The target, a thioesterase domain-containing protein: MDIEAFFENMPFADLLDIEITTVDNGHAEGHIEMREELSWNEEQIMAHGGVTFTLADTVGGAALVSLVDQPVPTIDMRIDYLEAGTGDLRAEADVVRHGGDVGVVNVEVYAEDDAQVADARGVYKTG

The starting design, a 63-residue minibinder: SEDYMKYVSEDMTAEEARERLEYLKKNDEQSFMRVAMVMAIVKLPKETKEVVREVYREYEAEN

Structure prediction before any mutation:
């Protein structure tokens, strides 16, 4: 991946207004302030699964970037949608391992009501 | 262990980003690389991101 492309704005993450709040040597935390456009439900603010996925992917990448000094494109991510939750989302990512070719990250996503809405594992290219 | 978000704020100016990155480039090259990558992934003013890219290019040209 060309490093200069990595410095271009990330329009989808910017559209979602993803806020990275912590990046500390293989751990990252992020947040999305929910709004109607991101919800699948007009009556309650409940994140669309794609929003949850993007938050997990972005925060997982941030955790890994803090260890490998280079851009880390996503190779694969599995996500388990565990509970319905309401309100803002927060994600916590922790690197499981990284090597010369791939890195693996676990991500947990919680809603404002403290429901764990997702559990994810991301695999990123590190070489 | 160090939280790299301490070098980043939503409103940071292009000049602040350049100063922090130049300081790190001189004093802690590994943190320079990591903080530059973190600045690339967080939401910052367009002018600030352009300076981050510029400082990184200058680093690449020197190394």
């Amino acid at each position: 991946m060309d490093i200069e492309a990595f410095f271009e704005n990330m329009p989808f993450a910017d559209l979602l207004d993803i806020e990275i709040t912590t990046v500390d040597n293989g751990h990252a935390e992020g947040h999305i302030e929910m709004r109607e456009e991101l919800s699948w439900n007009e009556e309650q603010i409940m994140a669309h699964g794609g929003v949850t996925f993007t938050l997990a992917d972005t925060v997982g990448g941030a955790a890994l970037v803090s260890l490998v000094d280079q851009p880390v494109p996503t190779i694969d991510m599995r996500i388990d949608y565990l509970e319905a939750g309401t309100g803002d989302l927060r994600a916590e990512a922790d690197v499981v391992r990284h090597g010369g070719d791939v890195g693996v990250v676990n991500v947990e996503v919680y809603a404002e009501d403290d429901a764990q809405v997702a559990d994810a594992r991301g695999v990123y290219k590190t070489g | 262990s160090e939280d790299y978000m301490k070098y980043v704020s939503e409103d940071m100016t292009a000049e602040e980003a350049r100063e922090r990155l130049e300081y790190l480039k001189k004093n802690d090259e590994q943190s320079f690389m990591r903080v530059a990558m973190v600045m690339a992934i967080v939401k910052l003013p367009k002018e600030t991101k352009e300076v981050v890219r510029e400082v990184y290019r200058e680093y690449e040209a020197e190394n």

The site includes a target helix bearing Ile3, Glu4, Phe6 and Phe7, a strand from Ile20 to Asp24, and a helix and loop spanning Ala62 to Pro71. The binder's N-terminal loop lies along the strand, while its second and third helices cover the phenylalanines. All structures and binding effects here come from evaluating computer models, and none is measured.

## Mutant 1: position 5

Predicted affinity falls with p.Met5Leu. In the binder's N-terminal loop, Met5 lies across target Ile20, Thr21, Thr22 and Val23; with leucine, no reliable binding pose emerges. Both are hydrophobic, so methionine's reach and flexibility may be what suits this strand. The starting design remains the current lead.

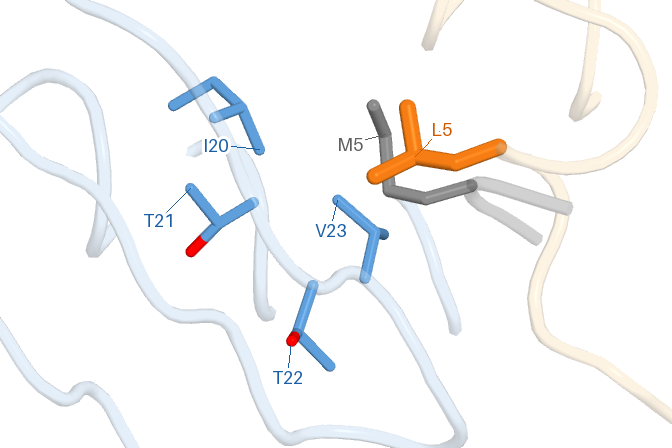
The p.Met5Leu mutation, old side chain gray and new orange, beside target Ile20 to Val23 in blue. Dashes in these pictures mark polar contacts in a single prediction; the text follows the consensus of the predictions, so the two can differ.

## Mutant 2: position 37

The p.Met37Phe mutant is expected to be a weaker binder and is dropped. From the binder's second helix, Met37 reaches among target Ile3, Phe6, Phe7, Val65, Gln70 and Pro71. A rigid ring may fit there less well than a flexible chain, though the mutant's placement is too uncertain to tell.

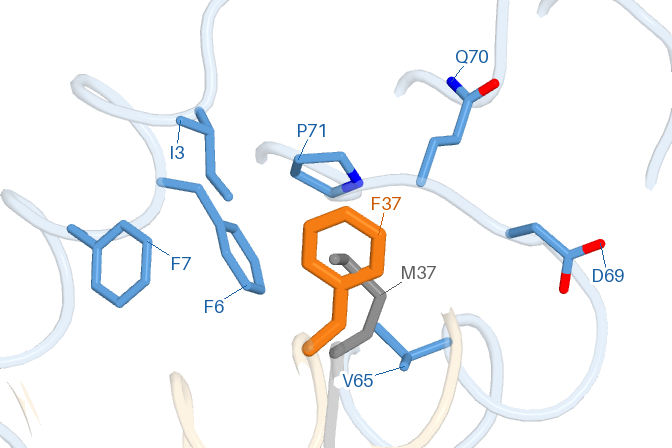
The p.Met37Phe mutation among target Ile3, Phe6, Phe7, Val65 and Asp69 to Pro71.

## Mutant 3: positions 2, 5 and 46

Together, p.Glu2Lys, p.Met5Lys and p.Lys46Glu are predicted to destabilize the complex, and none is kept. In the current lead, Glu2 hydrogen-bonds through its backbone to target Asp24, and third-helix Lys46 has no consistent partner. The mutant has no dependable pose. Putting a charge where binder Met5 meets target Ile20 and Val23 is a plausible cost, but is not isolated.

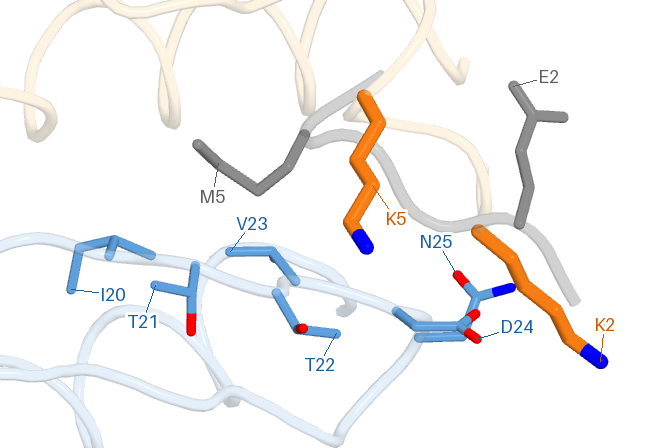
The p.Met5Lys and p.Glu2Lys mutations, overlaid on the earlier pose beside target Ile20 to Asn25.

## Mutant 4: positions 3, 36 and 53

With p.Asp3Asn, p.Ala36Val and p.Arg53Leu, the modelled interaction gets stronger, and this becomes the current lead. Binder Asn3 keeps aspartate's contact with target Thr22 and hydrogen bond to the Val23 backbone, but no longer touches Asp24. Binder Val36 rests against target Phe7, which alanine only grazed. In the third helix, Leu53 retains arginine's contact with target Phe7 and adds Glu4.

Neighbouring contacts also adjust, with binder Tyr4 settling against target Val23 and binder Met37 leaving target Ile3. Better hydrophobic cover for Phe7 and less negative charge near Asp24 could both help; no single mutation can be credited.

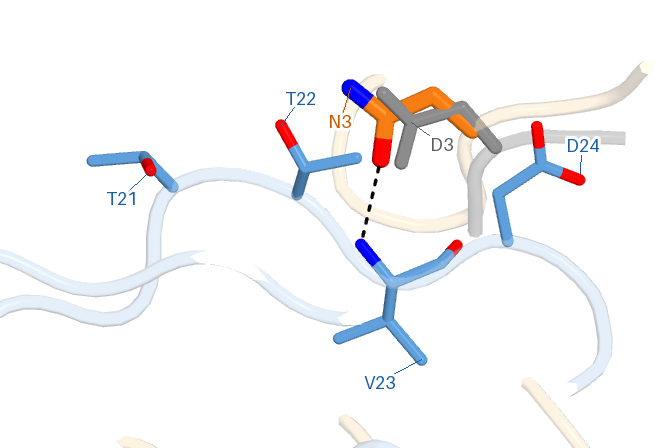
The p.Asp3Asn mutation beside target Thr21 to Asp24.

## Mutant 5: position 44

Predicted affinity falls sharply with p.Leu44Phe, so leucine stays. This binder loop residue hydrogen-bonds to target Asn9 through its backbone, and the mutant cannot be placed reliably. Phenylalanine could make the same bond, so that contact does not explain the loss.

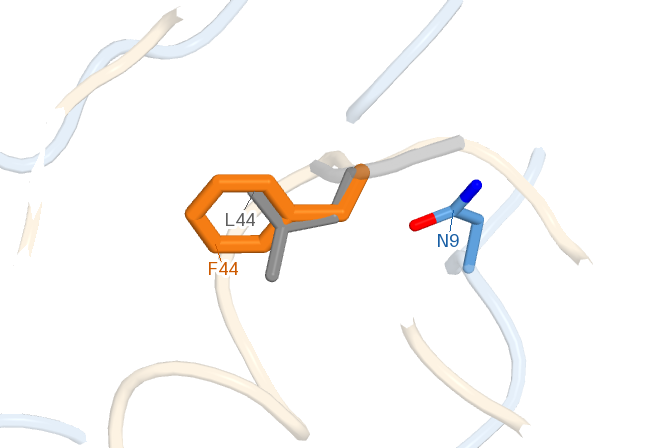
The p.Leu44Phe mutation, overlaid on the earlier pose near target Asn9.

## Mutant 6: positions 2, 43 and 52

Combining p.Glu2Arg, p.Lys43Arg and p.Val52Ala is expected to give a much weaker binder, and the current lead stands. The original binder residues contact target Asp24, Asp14 and Phe7, respectively. Shrinking the valine may uncover part of Phe7, but with no trustworthy pose and several mutations, the cause is unresolved.

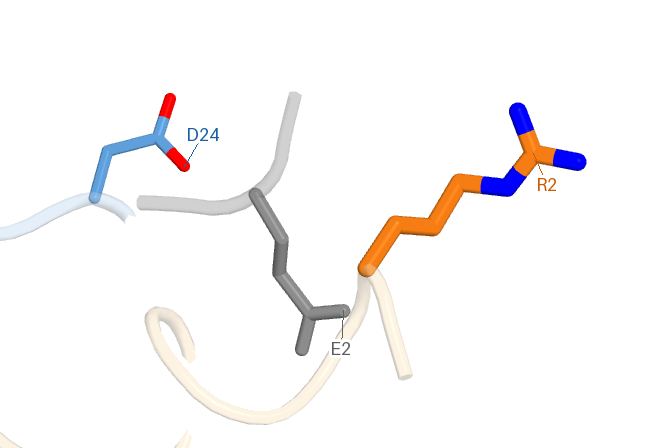
The p.Glu2Arg mutation, overlaid on the earlier pose near target Asp24.

## Mutant 7: position 60

The charge reversal p.Glu60Lys is predicted to stabilize the complex and joins the current lead. Glu60, in the binder's third helix, has no lasting target contact, whereas lysine forms a salt bridge with target Asp69. Offering an opposite charge to this acidic loop residue probably explains the gain.

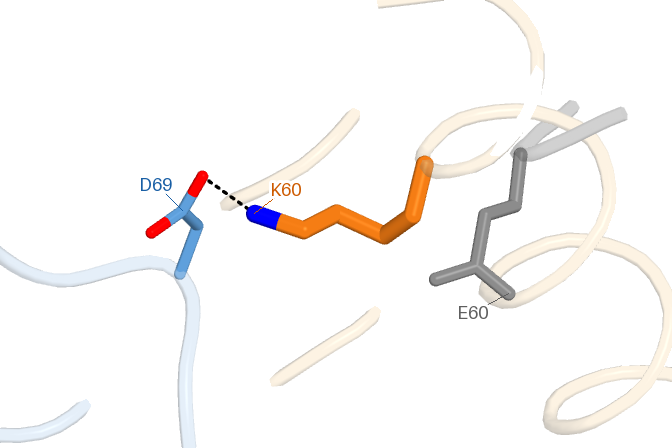
The p.Glu60Lys mutation beside target Asp69.

## Mutant 8: position 33

The modelled interaction gets weaker with p.Met33Ile, which is set aside. Both side chains touch target Asp69 from the binder's second helix. Next door, binder Arg34 trades its hydrogen bond with target Asn25 for contacts with Leu67. These changes offer no clear explanation, although beta-branched isoleucine generally suits a helix less well than methionine.

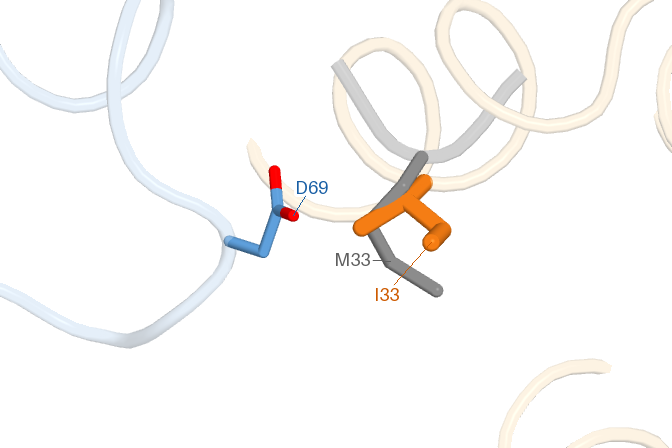
The p.Met33Ile mutation beside target Asp69.

## Mutant 9: position 34

Predicted affinity rises sharply with p.Arg34Ser, which is carried forward. Serine preserves arginine's packing and hydrogen bond at target Ser66, the latter to its backbone, while giving up the bond to Asn25. Further along the second helix, binder Met37 gains contact with target Val68. A small polar residue may let the helix sit more snugly and avoid the cost of immobilizing a long side chain.

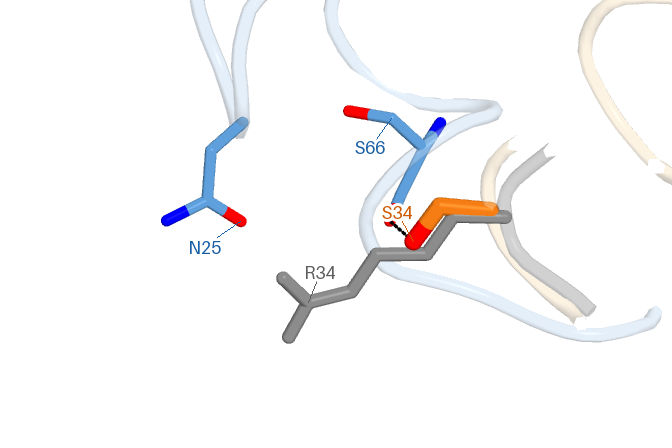
The p.Arg34Ser mutation with target Asn25 and Ser66.

## Mutant 10: positions 37, 52 and 53

The set p.Met37Phe, p.Val52Ile and p.Leu53Arg is predicted to destabilize the complex greatly and is discarded. Binder Phe37 gains target Ile3 and Pro71 but loses Val65 and Val68. Binder Ile52 and Arg53 still touch target Phe7, and the arginine forms salt bridges with target Glu4 and Glu8. Meanwhile, binder Asn3 and Lys49 lose hydrogen bonds to the backbones of target Thr21 and Phe7. The new salt bridges apparently cannot offset the altered fit.

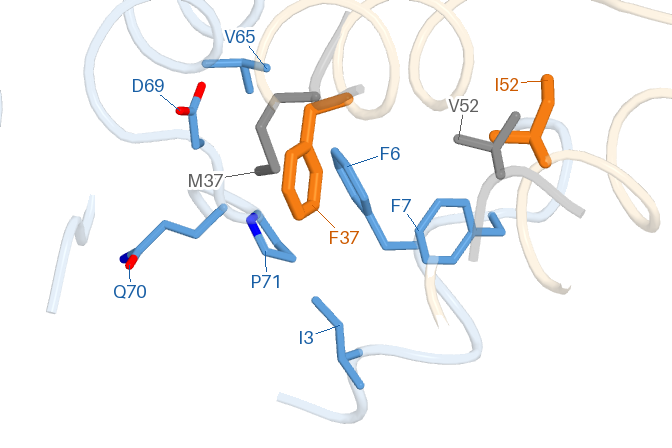
The p.Met37Phe and p.Val52Ile mutations among target Ile3, Phe6, Phe7, Val65 and Asp69 to Pro71.

## Mutant 11: position 40

With p.Ala40Pro, the modelled interaction gets far weaker, so alanine is retained. Binder Ala40 sits against target Phe6 and Phe7, and the mutant finds no convincing pose. Proline lacks a backbone amide hydrogen and may distort the second helix where it meets these rings.

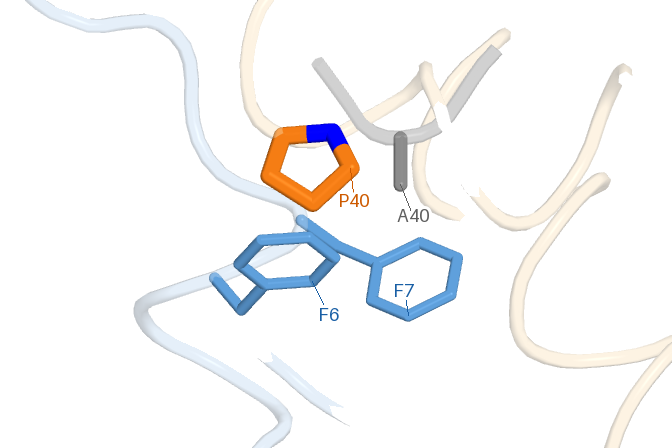
The p.Ala40Pro mutation, overlaid on the earlier pose beside target Phe6 and Phe7.

## Mutant 12: position 2

Predicted affinity is essentially unchanged by p.Glu2Asp, and the current lead keeps glutamate. Either residue hydrogen-bonds to target Asp24 through the binder backbone, which likely explains why a shorter side chain of the same charge matters little.

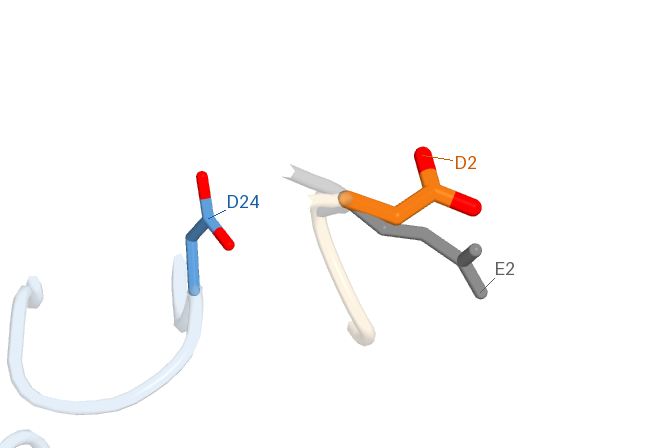
The p.Glu2Asp mutation beside target Asp24.

## Mutant 13: position 4

The p.Tyr4Trp mutant is expected to be a far weaker binder and is not adopted. Binder Tyr4 pairs backbone to backbone with target Val23 and nestles against Val23 and Ser66. Tryptophan yields no reliable pose; its larger ring may crowd this space and disturb the pairing.

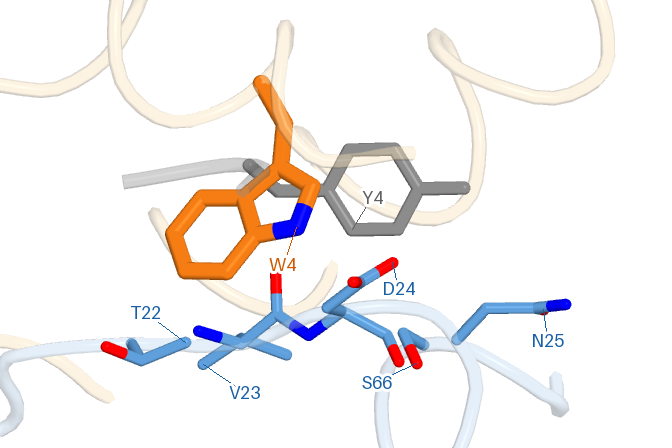
The p.Tyr4Trp mutation, overlaid on the earlier pose near target Thr22 to Asn25 and Ser66.

## Mutant 14: position 37

Made alone in the current lead, p.Met37Phe causes predicted affinity to fall steeply, and methionine stays. The ring adds target Ile3, Phe7 and Pro71 but loses Val68. Target Asp69 gains a hydrogen bond from binder Ser34, yet loses its salt bridge with binder Lys60 and its backbone hydrogen bond with binder Tyr56. Binder Lys49 also loses its bond to the target Phe7 backbone. The ring's wider contacts seem to come at the third helix's expense.

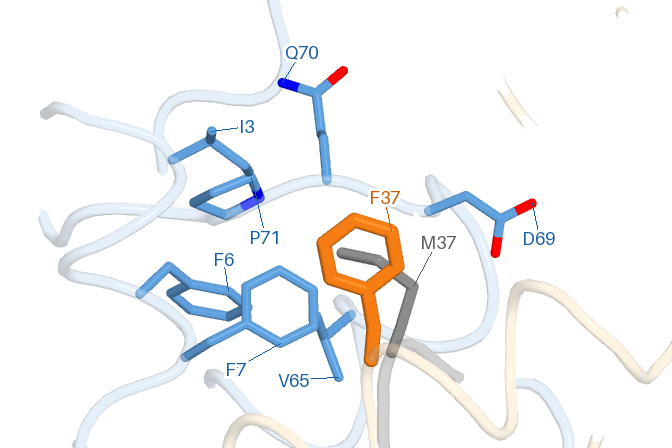
The p.Met37Phe mutation with target Ile3, Phe6, Phe7, Val65 and Asp69 to Pro71.

## Mutant 15: positions 3, 37 and 52

With p.Asn3Arg, p.Met37Ile and p.Val52Ala, the modelled interaction gets much weaker, leaving the current lead in place. The pose shifts. Binder Arg3 replaces asparagine's hydrogen bonds to target Thr21 and Val23 with a backbone bond to Asp24, and binder Tyr4 loses its pairing with Val23. Binder Ile37 gains target Ile3 but loses Val65, Val68 and Gln70, while binder Ala52 still touches target Phe7. Disrupted strand pairing and helix packing may both contribute.

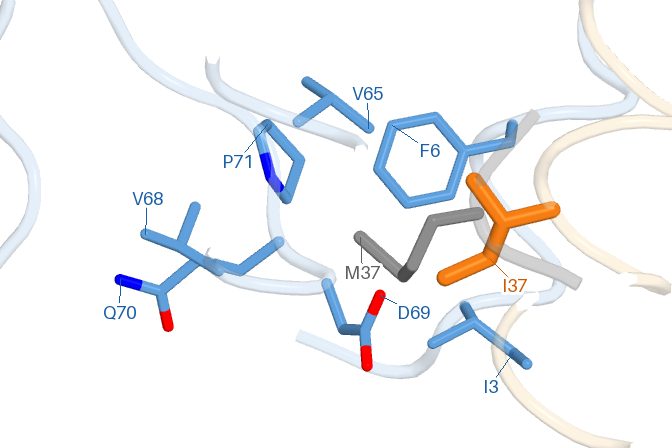
The p.Met37Ile mutation among target Ile3, Phe6, Val65 and Val68 to Pro71.

## Mutant 16: positions 2, 5 and 40

Jointly, p.Glu2Asp, p.Met5Ile and p.Ala40Lys are predicted to destabilize the complex severely and are not kept. The binder adopts a different pose, in which its Asp2 and Ile5 have no persistent target contact. Binder Lys40 touches target Ile3 and Phe7, where alanine met Phe6 and Phe7. Since p.Glu2Asp alone is neutral, suspicion falls on branching at position 5, a long charged residue at 40, or both.

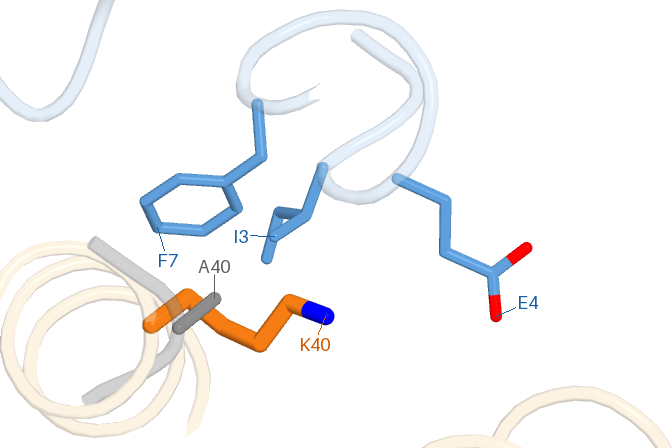
The p.Ala40Lys mutation near target Ile3, Glu4 and Phe7, with the old binder overlaid on the new pose.

## The resulting design

The best design carries p.Asp3Asn, p.Arg34Ser, p.Ala36Val, p.Arg53Leu and p.Glu60Lys. Its interface is modelled with confidence, and it is expected to be a much stronger binder than the start.

Its sequence: SENYMKYVSEDMTAEEARERLEYLKKNDEQSFMSVVMVMAIVKLPKETKEVVLEVYREYKAEN

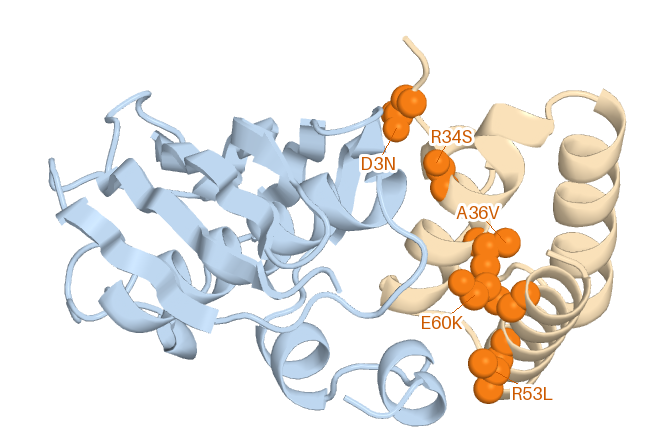
The final complex, with the target pale blue, the binder pale orange and side chains that differ from the start as orange spheres.

Along the target strand, the predictions favor a binder loop that hydrogen-bonds to the backbone through Asn3 and Tyr4, with flexible, hydrophobic Met5 alongside. Around target Phe6 and Phe7, they favor nonpolar cover from binder Val36, Met37, Ala40, Ile41, Val52, Leu53 and Tyr56, though only Met37 and Ala40 among these are tested alone. The clearest individual gains come from a small polar residue at binder position 34, facing target Ser66, and a positive charge at 60, facing target Asp69.

In the binder, the predictions argue against larger aromatics at 4, 37 and 44, branched replacements for Met5 and Met33, and proline at 40. They favor preserving the strand pairing and the third helix's polar bonds over adding contacts that displace them.